Target, a Fido domain-containing protein from Meiothermus hypogaeus: MALPSASFFYRYKGHRYPTGKLVEVLHRNALVRYGGLEGVRDKSALESALYAPISTAGGEDAYPTFFSKVAALGFRLVRNHAFHDANKRTAWLVVETTLHANNYYISRPAIEIEDIMVMMAAGYLSIEGFRVFLLIACNQDYTDKHL

Starting design, a 94-residue minibinder: SREKYLKLLKHNLKVLEEVDLDDFDDDSDDDKQILIDYIQVIQANNLSFATGKSFMEPHKELDKVFEGKTQKEVKKIHKEVVKEMKKIIKELEQ

This is the structural model for those sequences.
Amino acid sequence: MALPSASFFYRYKGHRYPTGKLVEVLHRNALVRYGGLEGVRDKSALESALYAPISTAGGEDAYPTFFSKVAALGFRLVRNHAFHDANKRTAWLVVETTLHANNYYISRPAIEIEDIMVMMAAGYLSIEGFRVFLLIACNQDYTDKHL
Amino acid sequence: SREKYLKLLKHNLKVLEEVDLDDFDDDSDDDKQILIDYIQVIQANNLSFATGKSFMEPHKELDKVFEGKTQKEVKKIHKEVVKEMKKIIKELEQ
């Protein structure tokens, strides 16, 4: 059990989602690469973001599909402003790592990704808009309501 | 930069060394996946920084490394990665 507390992912309804440990590691890596102030600014904001994949409303998942869960996770990591710095960079690293852990691969240029993350941080991109971007970026049918 | 790369490697080595291989059951697929995840995420990050490439490219290559491996083989890879990182850190500090 001590070893599982250090796991990078947990399983929920057929997919793998990031733990706080993974987010911590990726945040530190973002700070080393891009600079900025260390530390969690708001712990409950971070926990809320991590909870997104398993959150429920009325006894059902608030985000019913894999891509909606990942989009909500990334959205909350950016918008909740859980860290002092590197919130956008950390959110993207977490999203990308989670997609890869579920055998989905992003093949979009870095500048397009940056533009999307900036738009989301500024309030111009919804969770559903981010979900559609992720589907397109992973070469999936973005009209498929079950993704 | 050399200084940023050294800092990254030291942090990531500490993360990999938090793993005690004796706690991993050789017959557990779940334990194997936990160890693979650590190696894969950490090495993909190291290689992405070193090469300037996206995180995806080294991650894809590492998928091939772990395909079909036993837990004992994954443990050996963990040891080799730790040894390699220590060597690079030593060289960068000179």
């Amino acid at each position: 059990m001590a070893l599982p507390s250090a796991s990078f992912f947990y399983r929920y309804k057929g997919h793998r989602y990031p733990t706080g440990k993974l987010v911590e590691v990726l945040h530190r890596n973002a700070l080393v690469r891009y600079g900025g102030l260390e530390g969690v600014r708001d712990k409950s904001a971070l926990e809320s973001a991590l909870y997104a994949p398993i959150s429920t409303a009325g006894g059902e998942d608030a985000y019913p599909t894999f891509f909606s869960k990942v989009a909500a996770l990334g959205f909350r990591l950016v918008r909740n402003h859980a860290f002092h710095d590197a919130n956008k960079r950390t959110a993207w690293l977490v999203v990308e790592t989670t997609l890869h852990a579920n055998n989905y691969y992003i093949s979009r240029p870095a500048i397009e990704i940056e533009d999307i993350m900036v738009m989301m941080a500024a309030g111009y991109l919804s969770i559903e808009g981010f979900r559609v971007f992720l589907l397109i970026a992973c070469n999936q049918d973005y009209t498929d309501k079950h993704l | 930069s050399r200084e940023k790369y050294l800092k990254l490697l030291k942090h990531n080595l500490k993360v990999l060394e938090e793993v005690d291989l004796d706690d991993f059951d050789d017959d557990s697929d779940d334990d194997k996946q936990i160890l693979i995840d650590y190696i894969q995420v950490i090495q993909a990050n190291n290689l992405s920084f070193a090469t300037g490439k996206s995180f995806m490219e080294p991650h894809k290559e590492l998928d091939k490394v772990f395909e079909g491996k036993t837990q004992k083989e994954v443990k050996k890879i963990h040891k080799e990665v730790v040894k390699e990182m220590k060597k690079i850190i030593k060289e960068l500090e000179q």

The site on the target combines a helical surface, running from Lys21 to Arg33 and from Leu93 to His100, with strand residues Phe9, Arg11 and Arg16 and loops around Ser7 and Tyr105. The binder meets it mainly with three helices. All structures and binding outcomes here are computed by a model, not measured.

Each round mutates the working design, the best binder so far, and is compared with it.

## Round 1: positions 34 and 59

Problem: What happens with Ile34Glu in binder helix 2 and His59Phe in helix 3?

Solution: The pair is predicted to bind better and enters the working design. Ile34 only grazes the target's Ser7, whereas Glu34 hydrogen-bonds to it. Phe59 gives up histidine's hydrogen bond to the target's His100 but rests against both His100 and Thr97. The binder also shifts, and its Asp30 forms a salt bridge with the target's Arg11. Neither mutation can be credited alone.

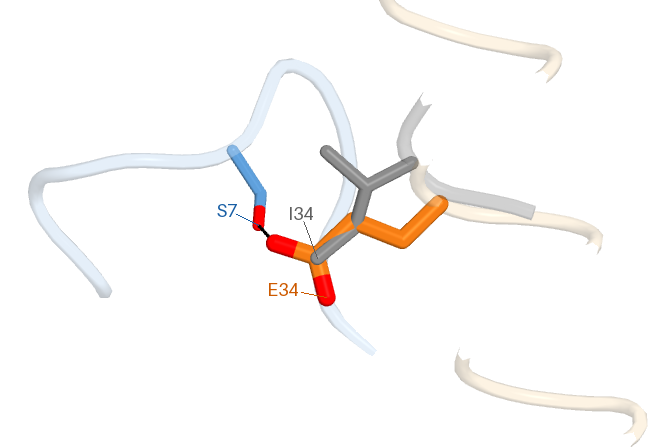
Ile34Glu beside the target's Ser7, with the old side chain gray, the new one orange and target residues blue. Throughout, dashed lines are the polar contacts of just the one model drawn; the description keeps to bonds found in a majority of the models.

## Round 2: positions 34 and 59 again

Problem: How do Glu34Arg and Phe59Tyr fare at the same positions?

Solution: The predicted effect is strongly negative, and both are dropped. Arg34 loses the hydrogen bond to the target's Ser7 and merely brushes Ala6. Tyr59 keeps phenylalanine's contacts. The lost bond and reversed charge are plausible causes, though tyrosine's added hydroxyl could also contribute.

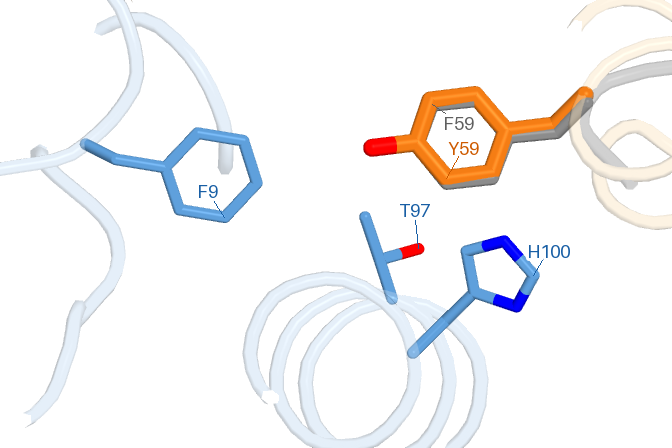
Phe59Tyr with the target's Phe9, Thr97 and His100.

## Round 3: positions 30 and 37

Problem: What follows from Asp30Arg and Asp37Glu, both in helix 2?

Solution: This variant is predicted to bind far worse and is discarded. Arg30 replaces a salt bridge to the target's Arg11 with two neighboring positive charges, which probably repel. Glu37 preserves aspartate's contact with the target's Phe9 and its salt bridge to Arg16. This round cannot separate the two effects.

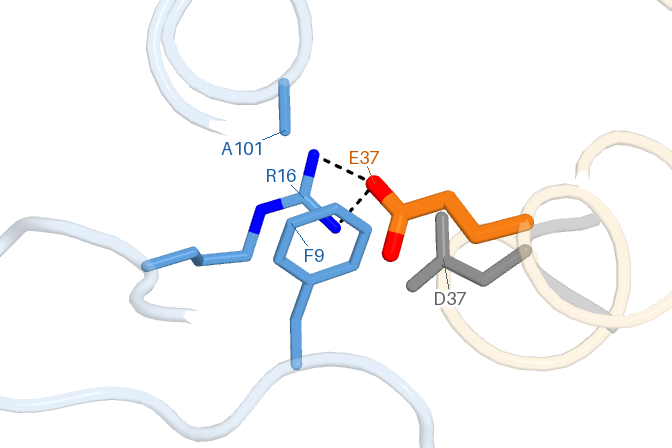
Asp37Glu with the target's Phe9, Arg16 and Ala101.

## Round 4: positions 37 and 49

Problem: What does glutamine do in helix 2, through Asp37Gln and Phe49Gln?

Solution: The pair is computed to be highly unfavorable and is not kept. Neutral Gln37 loses the salt bridge to the target's Arg16 and hydrogen-bonds to the Ala101 backbone instead. Gln49 scarcely reaches the target's Val32, which Phe49 packs against. Either the lost charge pairing or the lost hydrophobic cover could be responsible.

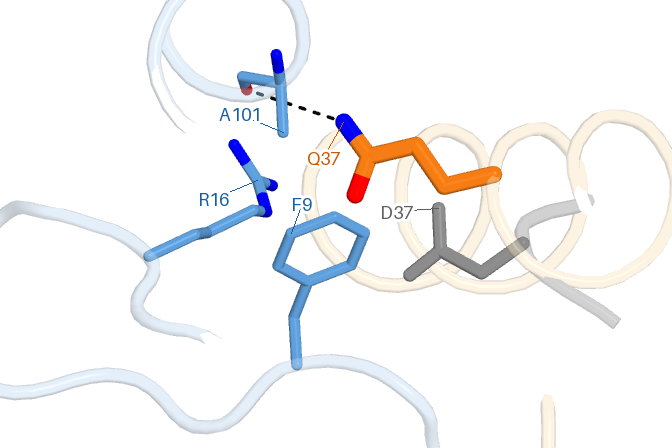
Asp37Gln with the target's Phe9, Arg16 and Ala101.

## Round 5: position 9

Problem: Does Leu9Val, a smaller side chain in helix 1, matter?

Solution: It is predicted to be advantageous, and Val9 joins the working design. Neither leucine nor valine makes steady contact with the target, so the effect appears indirect. The pose shifts, bringing the binder's Lys7, Leu8 and His11 against the target's Val32, Asn29 and Arg28, respectively, while helix 2 loses some packing. Valine may change how helix 1 settles.

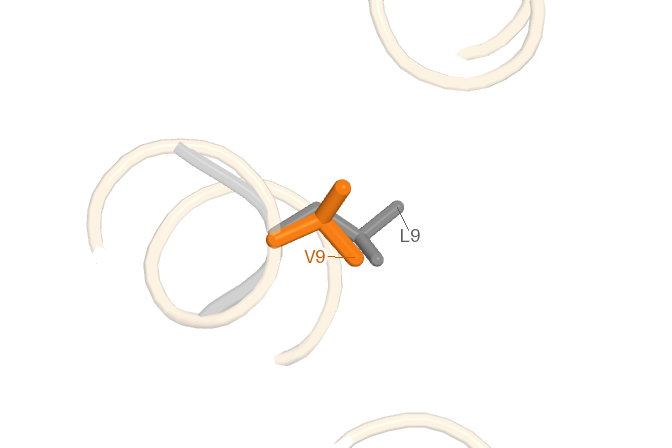
Leu9Val, with the old binder laid onto the new pose and no target residue near enough to draw.

## Round 6: position 18

Problem: What comes of removing a charge from helix 1 with Glu18Gln?

Solution: The predicted effect is negative, so Glu18 stays. Glutamate forms a salt bridge with the target's Lys21, while glutamine finds no lasting partner. The binder moves, and its residues 7, 8 and 11 lose their recently gained packing. The cost may lie in that movement as much as in the missing bridge.

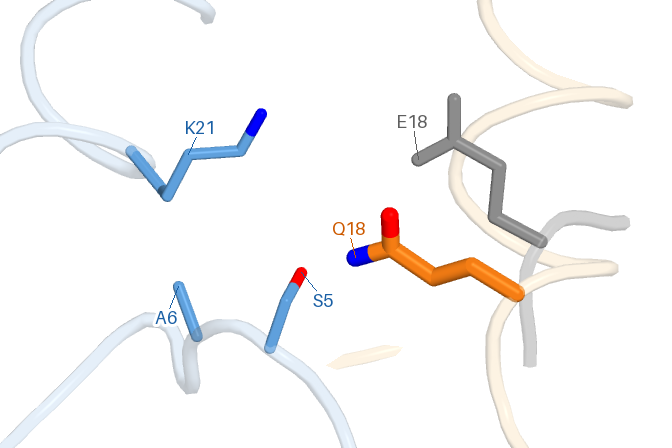
Glu18Gln with the target's Ser5, Ala6 and Lys21.

## Round 7: position 38

Problem: How does Tyr38Leu in helix 2 change the prediction?

Solution: The mutant is predicted to bind worse and is set aside. Tyr38 lies against the target's Ala6 and Phe8 and hydrogen-bonds to the Ala6 backbone. Leucine retains only the Phe8 contact, suggesting that this loop suits a side chain with both reach and a polar tip.

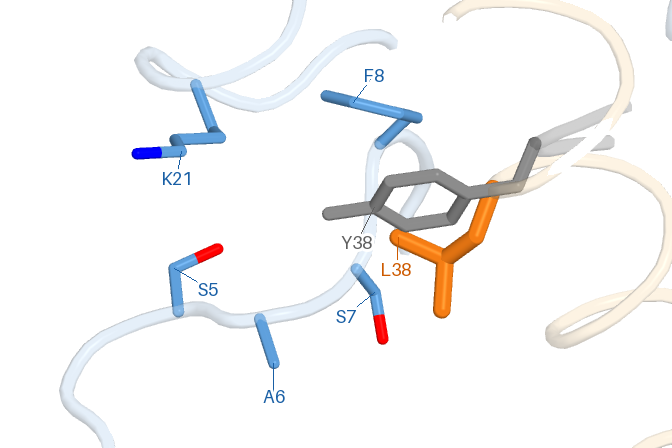
Tyr38Leu with the target's Ser5, Ala6, Ser7, Phe8 and Lys21.

## Round 8: position 45

Problem: What is the effect of Asn45Leu, a polar-to-hydrophobic swap in helix 2?

Solution: It is predicted to be tolerated, with no clear gain, so Asn45 remains. Leucine cannot make asparagine's hydrogen bond to the target's Asn29, but it still touches that residue and adds Leu26. Extra hydrophobic contact may offset the lost bond.

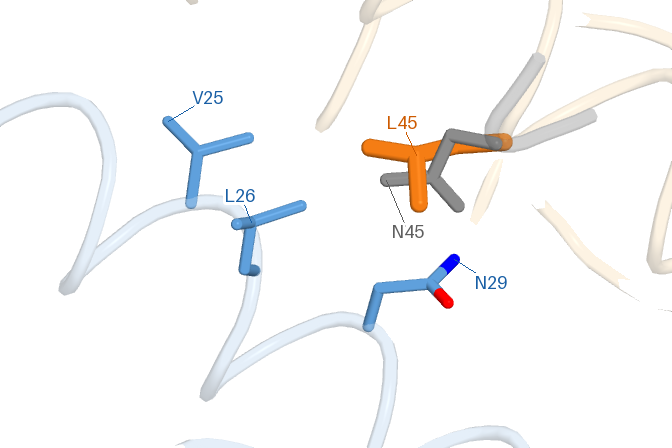
Asn45Leu with the target's Val25, Leu26 and Asn29.

## Round 9: position 4

Problem: How does Lys4Val, near the start of helix 1, perform?

Solution: The predicted effect is neutral, and the working design is unchanged. Both side chains only skim the target's Val32 and Arg33, so there is probably little to gain or lose.

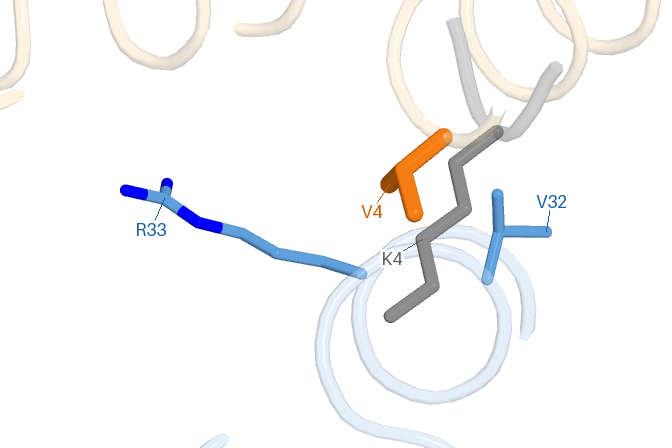
Lys4Val with the target's Val32 and Arg33.

## Round 10: position 37

Problem: What does Asp37Glu do on its own?

Solution: It is predicted to be severely damaging, and Asp37 stays. Glutamate keeps both the contact with the target's Phe9 and the salt bridge to Arg16, so local contacts do not explain the result. Elsewhere, the binder's Lys7, Leu8 and Val15 lose their packing. Perhaps the extra methylene fits only by unsettling helix 1. This mutation might also account for much of the loss in round 3.

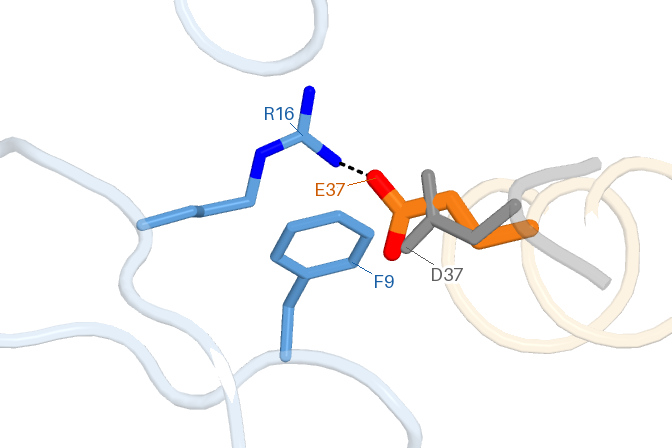
Asp37Glu with the target's Phe9 and Arg16.

## Round 11: position 11

Problem: What results from His11Ile in helix 1?

Solution: The change is computed to be favorable and is carried forward. Histidine packs against the target's Arg28, whereas isoleucine contacts both Arg28 and Asn29. A branched hydrophobic side chain likely fits well against the carbon portions of these polar residues. Meanwhile, the binder's Asn12 takes over from Asn45 in hydrogen-bonding to the target's Asn29.

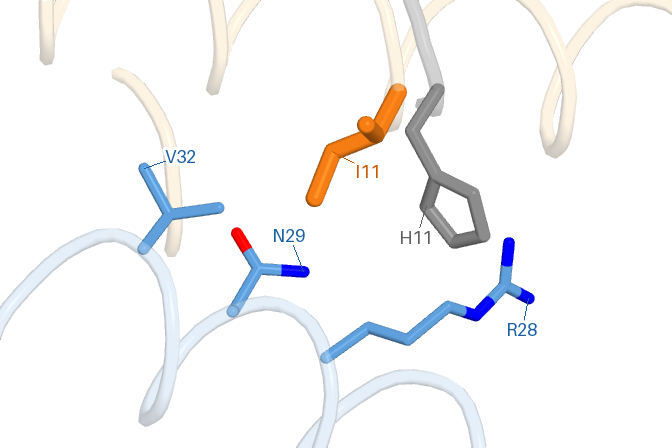
His11Ile with the target's Arg28, Asn29 and Val32.

## Round 12: positions 7 and 18

Problem: How do Lys7Ile and Glu18Lys in helix 1 fare together?

Solution: The pair is predicted to bind about equally well and is not adopted. Ile7 sits on the target's Val32, as lysine does. Lys18 trades the salt bridge with the target's Lys21 for a nearby like charge. Isoleucine might compensate, or the bridge may matter less than round 6 suggests. The contacts leave this unresolved.

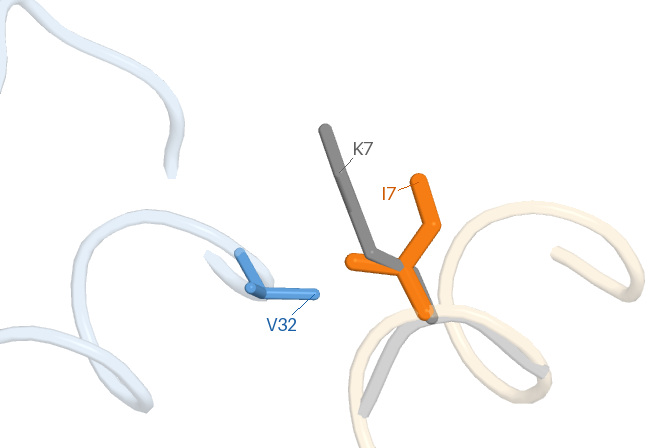
Lys7Ile beside the target's Val32.

## Round 13: position 8

Problem: Does moving a side-chain branch with Leu8Ile affect helix 1?

Solution: Predicted binding is essentially unchanged, so Leu8 is retained. Both isomers pack against the target's Asn29 and Val32, a surface that seems to accept either shape.

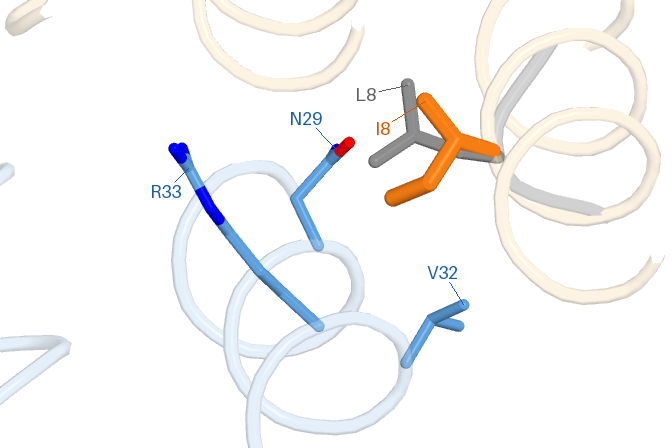
Leu8Ile with the target's Asn29, Val32 and Arg33.

## Round 14: position 59

Problem: What happens when Phe59Thr puts a small polar residue in helix 3?

Solution: The swap is predicted to be tolerated but offers no advantage, and Phe59 stays. Threonine keeps contact with the target's His100 and loses Thr97. The binder's Gln40 now hydrogen-bonds to His100 and its Phe55 reaches Thr97, possibly making up the difference. An aromatic ring here appears optional.

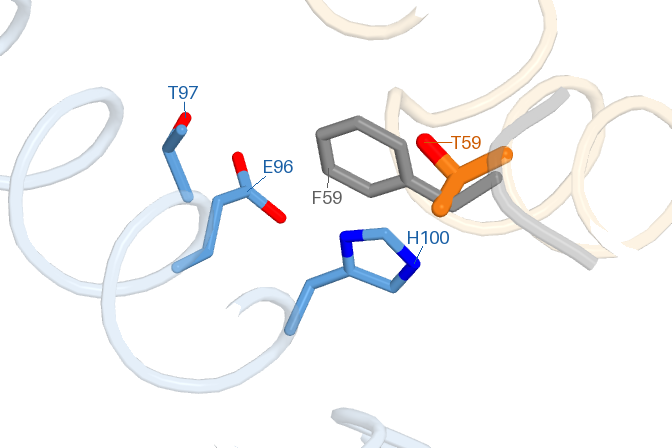
Phe59Thr with the target's Glu96, Thr97 and His100.

## Round 15: positions 15 and 37

Problem: What do Val15Ala in helix 1 and Asp37Ser in helix 2 do together?

Solution: Their predicted effect is negative, and neither is kept. Ala15 loses valine's hydrophobic contact with the target's Val25. Ser37 still touches the target's Phe9 but offers Arg16 a hydrogen bond in place of a salt bridge. Either change could explain the decline.

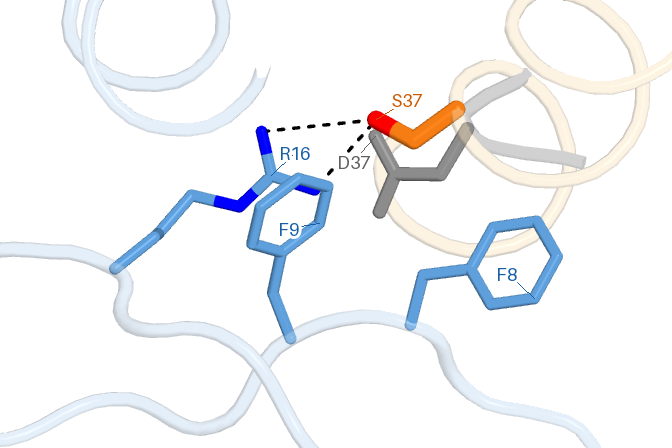
Asp37Ser with the target's Phe8, Phe9 and Arg16.

## The resulting design

The best design overall comes from round 11 and carries Leu9Val, His11Ile, Ile34Glu and His59Phe. It is predicted to bind far better than the start, with a confidently modelled interface.

Final sequence: SREKYLKLVKINLKVLEEVDLDDFDDDSDDDKQELIDYIQVIQANNLSFATGKSFMEPFKELDKVFEGKTQKEVKKIHKEVVKEMKKIIKELEQ

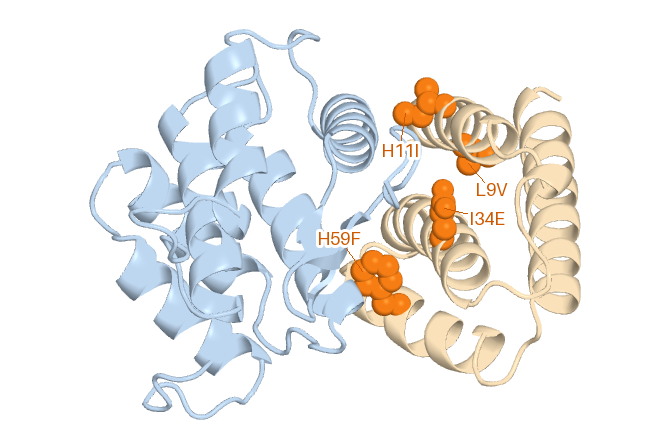
The final complex, with the target pale blue, the binder pale orange and side chains that differ from the start as orange spheres.

## What this target wants

Along the target's Val25 to Val32, the predictions favor hydrophobic packing from binder helix 1: Ile11, leucine or isoleucine at 8 and probably Val15, supported indirectly by Val9. At binder position 18, opposite the target's Lys21, they prefer glutamate to glutamine, though the salt bridge may not be essential.

In helix 2, they favor the short, acidic Asp37 against the target's Arg16, and Tyr38 against its Ala6 and Phe8. Glu34 suits the target's Ser7, although it is never tested alone. In helix 3, Phe55, Met56, Phe59 and Asp63 cover the target's surface around Glu96, His100 and Tyr105. Of these, only position 59 is varied, and threonine serves about as well as phenylalanine.

The predictions argue most clearly against lengthening the binder's Asp37 to glutamate or trading Tyr38 for leucine. Arginine at 30 or 34, tyrosine at 59, glutamine at 37 or 49, alanine at 15 and serine at 37 also warrant caution, although each appears only within an unfavorable pair.